The starting design was a helical minibinder of 84 residues, set against a DUF3343 domain-containing protein from Clostridia. It lay with its second helix along a helix of the target, while its other helices reached the surface on either side. Every structure and every change in binding described here was computed, not measured.

The target sequence: MNRLIIKVGSVTFALKARDILSARNIRSFVRKTPNPSKGEGCGYSLVVPNATESVIGVLRLSGIEILETQWEK

The starting binder: SEEEEEEELESEEARAFVDRVTEKLNRMQSKIVKEFVKKYGFDAEELMKDSRLAQRKLREKDPELYRKWRRAEREVEREIAAFQ

Predicted complex (target, then binder):
Amino acid sequence: MNRLIIKVGSVTFALKARDILSARNIRSFVRKTPNPSKGEGCGYSLVVPNATESVIGVLRLSGIEILETQWEK
Amino acid sequence: SEEEEEEELESEEARAFVDRVTEKLNRMQSKIVKEFVKKYGFDAEELMKDSRLAQRKLREKDPELYRKWRRAEREVEREIAAFQ
Repeated sequence: MNRLIIKVGSVTFALKARDILSARNIRSFVRKTPNPSKGEGCGYSLVVPNATESVIGVLRLSGIEILETQWEK
Repeated sequence: SEEEEEEELESEEARAFVDRVTEKLNRMQSKIVKEFVKKYGFDAEELMKDSRLAQRKLREKDPELYRKWRRAEREVEREIAAFQ
């Protein structure tokens, strides 16, 4: 069970990333990130349950700016 | 553990809502990019495929269109906050 958290800098990137993964039958959902890191404002995260490493590559190739990634559980 | 994963899945109502606001934001921002490429002669296909590039060029070349882009984002952000 590998949950991937992908931090992005705007609602535009969060929603487009979700759309991109949905087109590939990869489930994800958007949540607001209330704890901005140094130099960041309010942000958004994409939660991808049961993710593989390919998710990160797909999003980068699709023009999504990823600020941070975190694997959980 | 599978039950924990199911608890994090979006409800059908939330998924439909997010799909709807995603389509709305895409429509608003696509109109802005089309106006931008018509005004400056950029490649529409390139900018439509790459939101990071489109946002950067808007910010650099046309602050008024960039403000419209940001306004579209704020509108969708308000809808998301109200849904929750």

From binder helix 2, Val18 and Asp19 met target Arg18, Thr22 rested on target Leu15, Asn26 hydrogen-bonded to target Lys16, and Leu25 and Gln29 contacted target Thr12. In helix 1, Glu8 and Glu10 paired with target Arg3 and Arg18. Helix 4 brought Arg52 to target Phe13 and Glu65, and helix 5 set Glu73 and Glu77 against target Val11.

The first candidate, S1A+E77R, sharply decreased binding according to the structural model. Binder Ser1, at the chain's tip, had no steady contact, whereas Glu77 had lain against target Val11 and Tyr44. The charge reversal there is the likelier cause, but no reliable pose emerged to check it against.

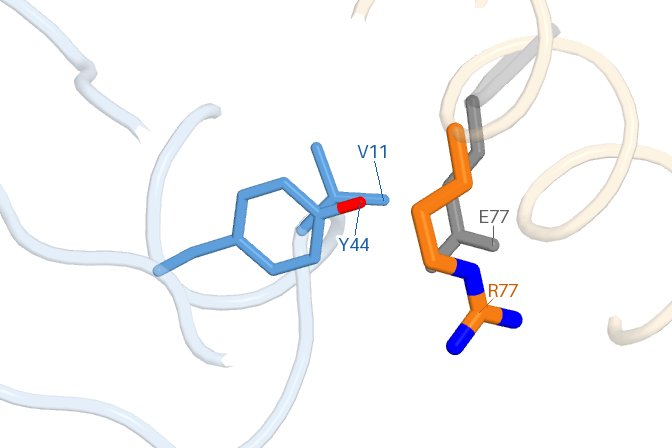
E77R beside target Val11 and Tyr44, with the old side chain gray, the new one orange and target residues blue. These views use one predicted model apiece and draw its polar contacts as dashes; the text counts only contacts that most of the models share.

With E4Q+L25V, predicted binding weakened greatly, and the binder could not be placed with confidence. Its Glu4, in helix 1, had made no lasting contact, but Leu25 had rested on target Thr12. Valine is shorter and less comfortable in a helix, so it may have supported that contact poorly.

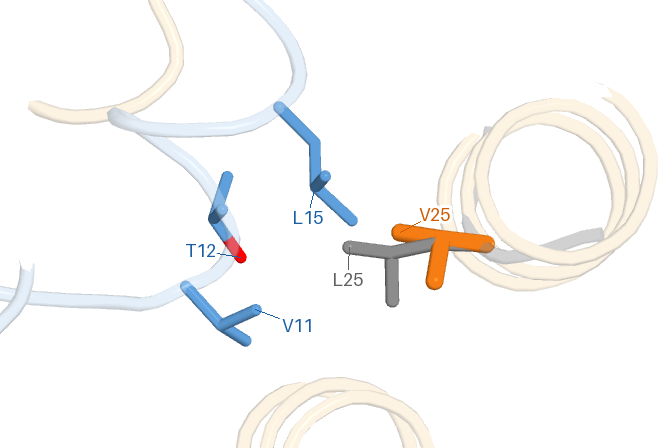
L25V, overlaid on the earlier pose, with target Val11, Thr12 and Leu15.

In the E5P+E8I+D19E+I80E variant, modelled recognition of the target was far poorer, with no dependable pose. The swaps put a proline into helix 1, removed the charge with which binder Glu8 held target Arg3, lengthened the acid facing target Arg18, and charged a helix 5 position near target Val11. Any of these could have contributed.

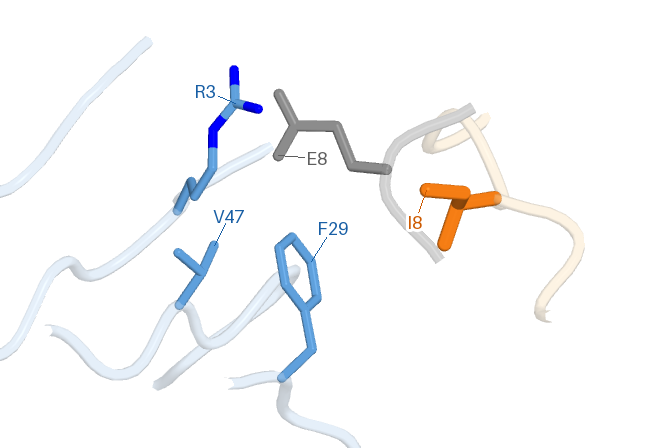
E8I, overlaid on the earlier pose, with target Arg3, Phe29 and Val47.

Variant E5Q+V21A came out as strongly affinity-lowering in the prediction. Binder Glu5 had no regular partner and Val21, in helix 2, only grazed target Leu15, so the contacts do not explain why the pose became uncertain.

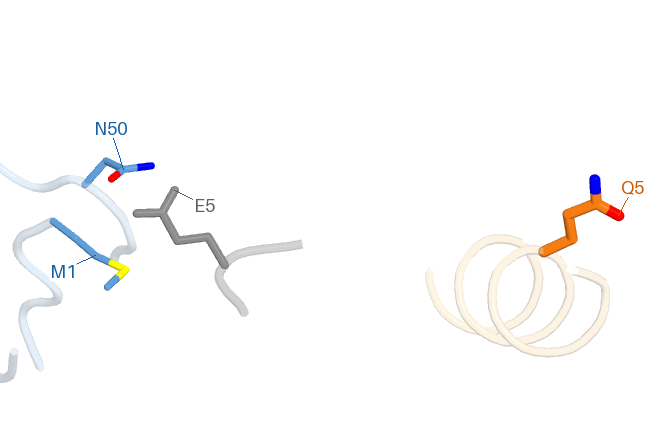
E5Q, overlaid on the earlier pose, with target Met1 and Asn50.

Taken as a pair, E8D+E77Q appeared to disfavor computed binding heavily, again leaving no trustworthy pose. Both swaps are chemically mild, but aspartate shortens the binder's reach toward target Arg3, and glutamine removes the charge beside target Val11 and Tyr44.

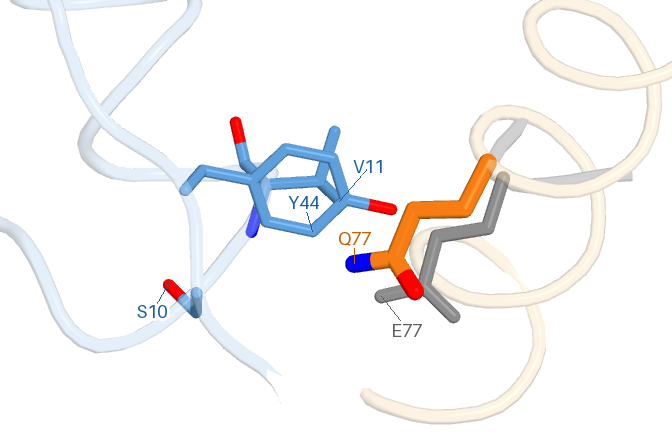
E77Q, overlaid on the earlier pose, with target Ser10, Val11 and Tyr44.

According to the model, E10D+V18Q increased binding. Binder Val18 had simply leaned on target Arg18. Glutamine, longer and able to both donate and accept hydrogen bonds, bonded to that arginine and to the backbone of target Val30, while lying against Phe29 and Val30. Binder Asp10 stayed on target Phe29 but gave up the salt bridge to Arg18. Helix 1 also changed partners: Glu8 left target Arg3, Glu6 took it up, and Glu2 paired with target Arg31. The glutamine looks like the main gain, though it was not tested alone. This became the best design so far, with both swaps carried forward.

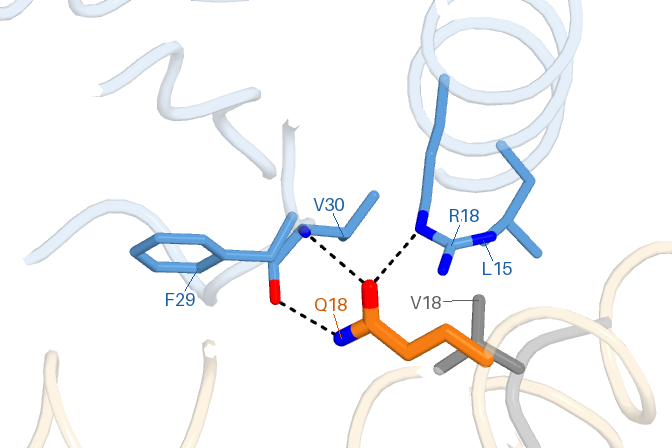
V18Q with target Leu15, Arg18, Phe29 and Val30.

With R15Q+Q18R+L25Y+Q55M, predicted binding fell steeply and no clear pose remained. Binder position 15, in helix 2, shed a positive charge near target Arg27, but position 18 gained one beside target Arg18, plausibly trading hydrogen bonds for repulsion. A bulky tyrosine also replaced the leucine on target Val11 and Thr12. Binder Gln55, in helix 4, had been peripheral.

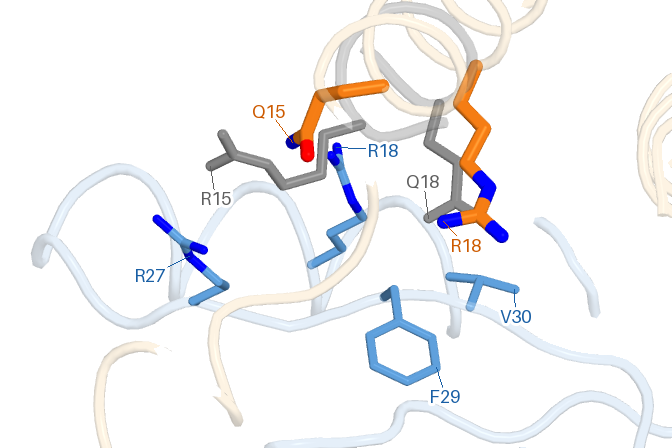
Q18R and R15Q, overlaid on the earlier pose, with target Arg18, Arg27, Phe29 and Val30.

In the E6M+Q18E+E77N+I80N variant, recognition was predicted to be much poorer, and the model found no convincing placement. Methionine could not keep binder Glu6's salt bridges to target Arg3 and Arg31, and the asparagines shortened or polarized the helix 5 side chains near target Val11 and Tyr44. Glutamate at 18 might seem suited to an arginine neighbor, but it lacks the amide that can donate a hydrogen bond to the target backbone.

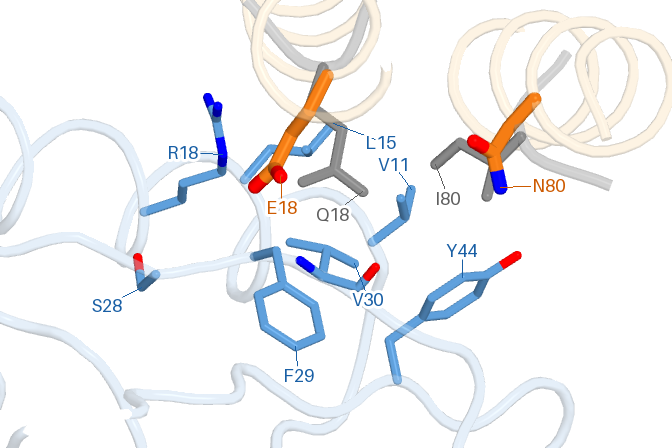
Q18E and I80N, overlaid on the earlier pose, with target Val11, Arg18, Val30 and Tyr44.

Variant E6A+E77P was computed to lower affinity substantially. Binder Ala6 lost hold of target Arg3, Phe29 and Arg31, and Pro77 only brushed target Val11 and Tyr44, besides being a poor fit within a helix. Binder Glu5 picked up target Arg31, evidently without making up for the losses on both flanks.

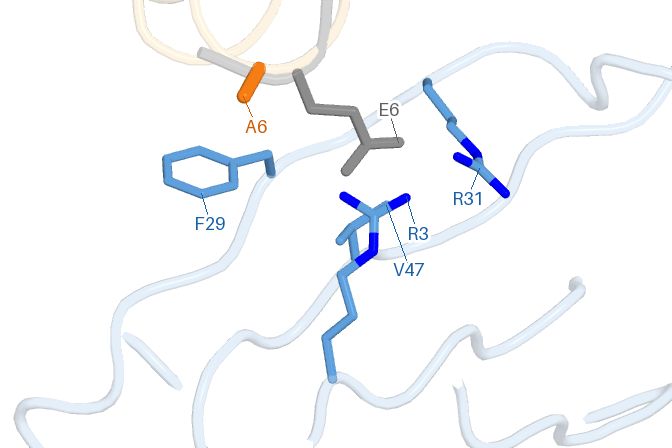
E6A with target Arg3, Phe29, Arg31 and Val47.

Taken together, V21A+V76I+E77R+Q84M appeared very unfavorable for modelled binding. Binder Ala21 drew back from target Leu15, Ile76 remained marginal, and Arg77 lost target Tyr44 and scarcely reached Val11. At the binder's C-terminus, Met84 lay against target Val30 but could not reproduce glutamine's hydrogen bond to its backbone. The loss was probably spread over several sites.

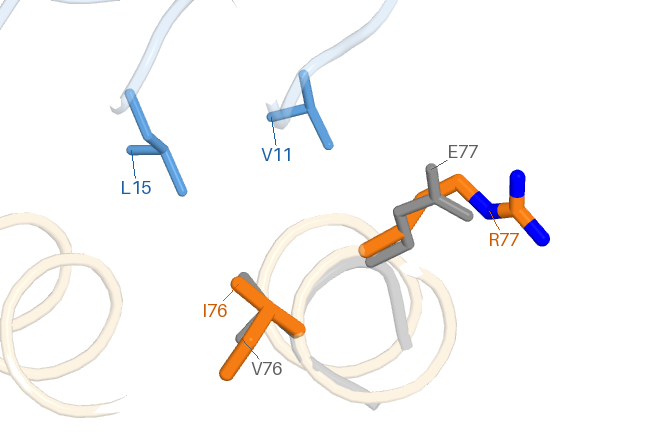
E77R and V76I with target Val11 and Leu15, the old binder overlaid on the new pose.

The structural model had S51G+R52V+I80E+Q84R decreasing binding by a wide margin. In helix 4, Gly51 gave up serine's contact with target Lys16, although Val52 still met target Phe13 and Glu65. Binder Glu80 put a charge near target Tyr44, and Arg84 lost the bond to the target Val30 backbone while approaching Arg31 and Lys32, where another positive charge is presumably unwelcome.

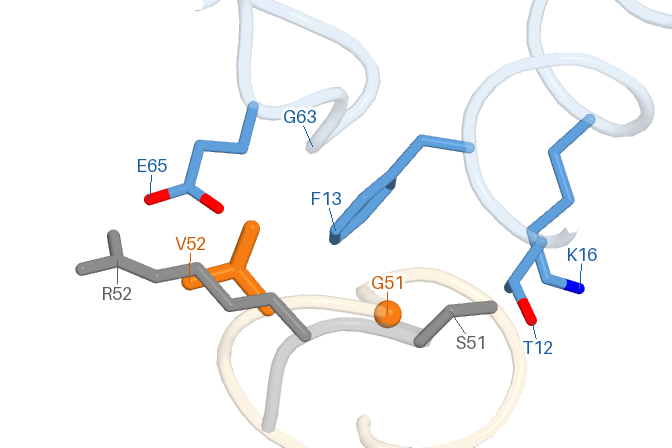
R52V and S51G with target Thr12, Phe13, Lys16, Gly63 and Glu65.

With D19S+L25H, binding was expected to weaken severely, and the pose was unresolved. Serine removed the binder's salt bridge to target Arg18, while histidine put a polar ring where leucine had covered target Val11 and Thr12. Either could have undermined helix 2.

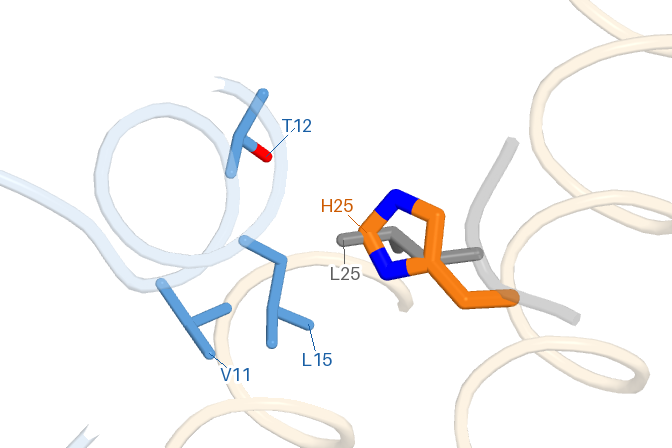
L25H, overlaid on the earlier pose, with target Val11, Thr12 and Leu15.

In the N26K+A81E variant, predicted recognition was better. Binder Asn26 had by now only skimmed target Asp19, and lysine supplied the length and charge for a salt bridge. In helix 5, Ala81 had made no steady contact, whereas glutamate lay along target Lys32 and paired with it. Each swap thus met an opposite charge, which apparently outweighed the lost bridge from binder Glu2 to target Arg31. Both were kept in the new best design so far.

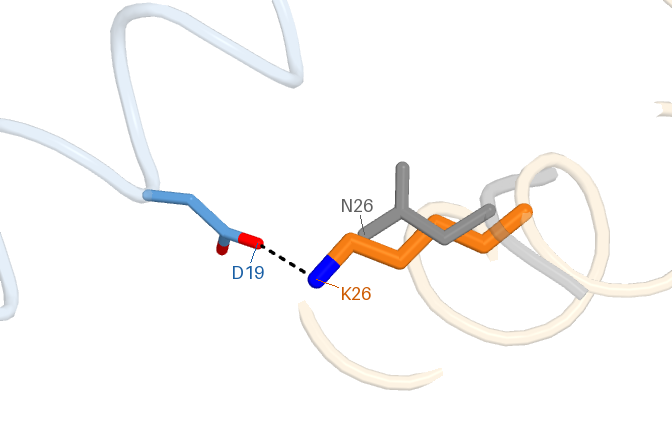
N26K with target Asp19.

Variant R15E+S51A was predicted to be roughly affinity-preserving. Binder Glu15 turned a like-charge encounter with target Arg27 into a salt bridge, and Ala51 stayed as marginal as the serine had been. Binder Glu6, however, let go of target Arg3 and Phe29, perhaps cancelling the gain. Neither swap was kept.

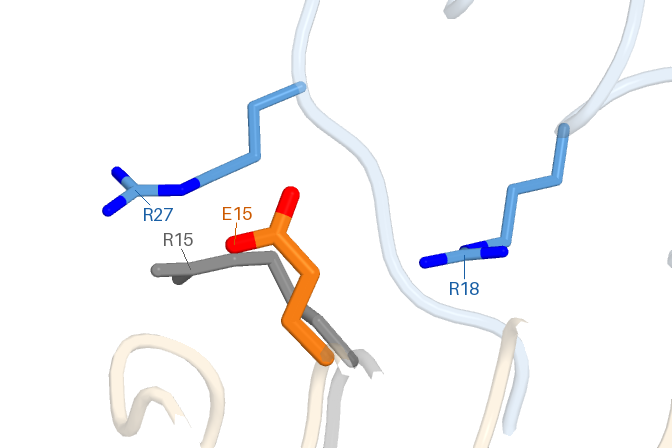
R15E with target Arg18 and Arg27.

As a group, E5L+E6Y+R15Q+T22S appeared to favor binding in the model. Binder Tyr6 exchanged a salt bridge for broad contact with target Arg3, Phe29 and Arg31, hydrogen-bonding to Arg31 as well; an aromatic ring is a good partner for both phenylalanine and the flat ends of arginines. Binder Gln15 removed the like charge near target Arg27 and bonded to Arg18 and the Ser28 backbone, while binder Glu12 now paired with Arg27. The binder's Ser22 stayed on target Leu15 and added a hydrogen bond to target Asp19, and its Leu5 just reached target Arg31. The credit cannot be divided, and all four went forward as the best design so far.

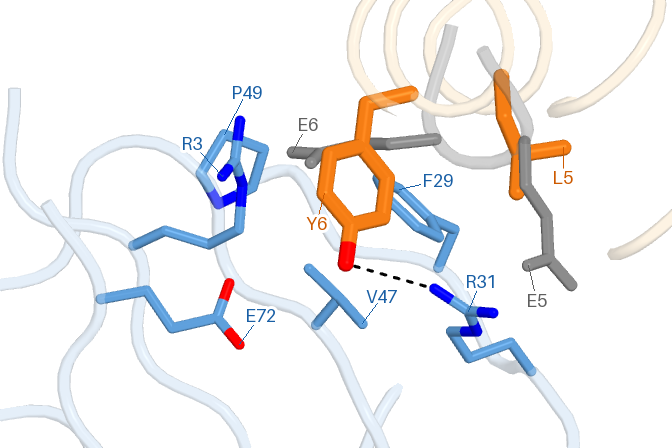
E6Y and E5L with target Arg3, Phe29, Arg31 and Val47.

According to the model, R52K+K68Q left binding essentially unaffected. Binder Lys52 did what arginine had done, lying on target Phe13 and pairing with Glu65, so either long basic side chain seems to serve. Position 68, in helix 5, had no steady contact before or after. The swaps were not retained.

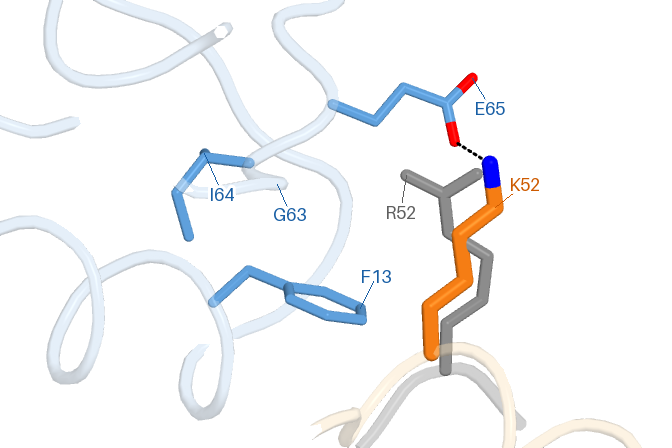
R52K with target Phe13, Gly63, Ile64 and Glu65.

With Q15E+Q18V, predicted binding weakened. Binder Glu15 gained a salt bridge to target Arg27 but lost the side-chain bond to Arg18 and the bond to the Ser28 backbone. Binder Val18 kept only its nonpolar contact with target Arg18, and Tyr6 lost much of its grip too. This suggests that the glutamines' hydrogen bonds were worth more than an extra charge pair.

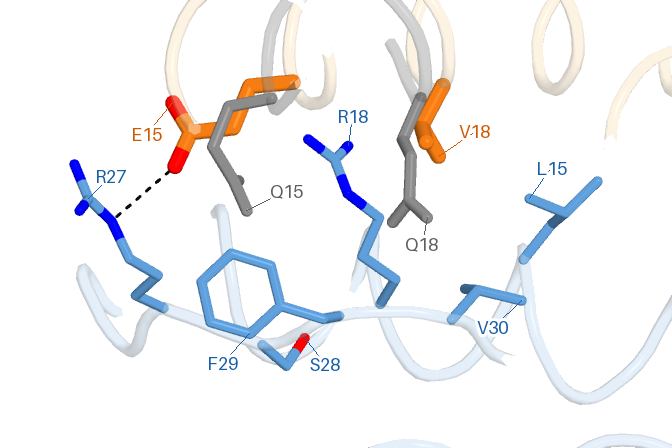
Q18V and Q15E with target Arg18, Arg27, Ser28, Phe29 and Val30.

In the S51P+R52K variant, modelled recognition was intact but no better, so it was set aside. Binder Pro51 sat more closely than serine on target Thr12, Phe13 and Lys16, and Lys52 again preserved arginine's contacts. Closer packing at this edge brought no evident benefit.

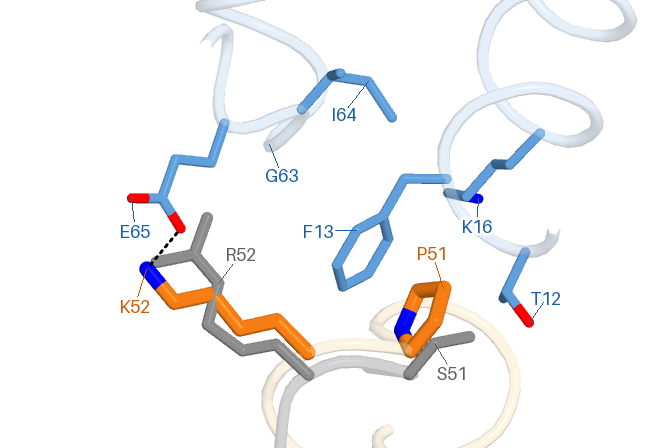
R52K and S51P with target Thr12, Phe13, Lys16 and Glu65.

Variant E12R+L25A+E73K+E77M was computed to be severely affinity-lowering, with no credible pose. Binder Arg12 put a positive charge where glutamate had paired with target Arg27. The other swaps all struck one patch, shrinking binder Leu25 and replacing the helix 5 glutamates that had lain against target Val11, Thr12 and Tyr44.

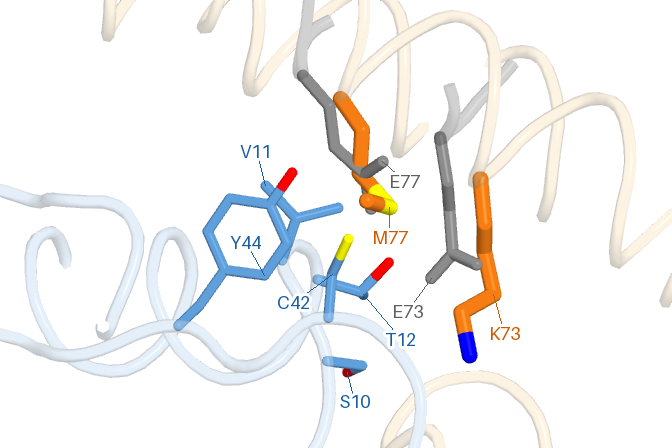
E77M and E73K with target Val11, Thr12 and Tyr44.

The best design overall therefore carried E5L+E6Y+E10D+R15Q+V18Q+T22S+N26K+A81E. It was predicted to bind far better than the start, with a confidently modelled interface.

Its sequence: SEEELYEELDSEEAQAFQDRVSEKLKRMQSKIVKEFVKKYGFDAEELMKDSRLAQRKLREKDPELYRKWRRAEREVEREIEAFQ

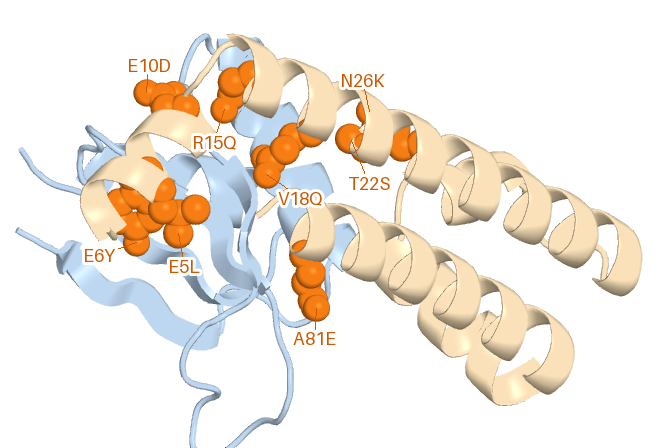
The whole final complex, with the target pale blue, the binder pale orange and side chains that differ from the start as orange spheres.

What the predictions favor against this target is a helix that hydrogen-bonds to target Arg18 and the exposed backbone of Ser28 and Val30, as glutamines at binder positions 15 and 18 did. Around that center they favor matched charges: acids at binder 10 and 12 for target Arg27, at 19 for Arg18 and at 81 for Lys32, with basic side chains at 26 for target Asp19 and at 52 for Glu65. Tyrosine at binder 6 suited the surface formed by target Arg3, Phe29 and Arg31, and Val21 and Ser22 covered target Leu15.

On the other flank, the predictions favor leaving binder Leu25, Glu73, Glu77 and Ile80 over target Val11, Thr12 and Tyr44, since every candidate that changed any of them fared far worse. They also argue against adding positive charge near the target's arginines, putting proline within a contacting stretch of helix, and giving up the hydrogen bonds from binder Gln18 and Gln84 to the target backbone. Because the swaps always came in groups, these preferences remain inferences from recurring patterns.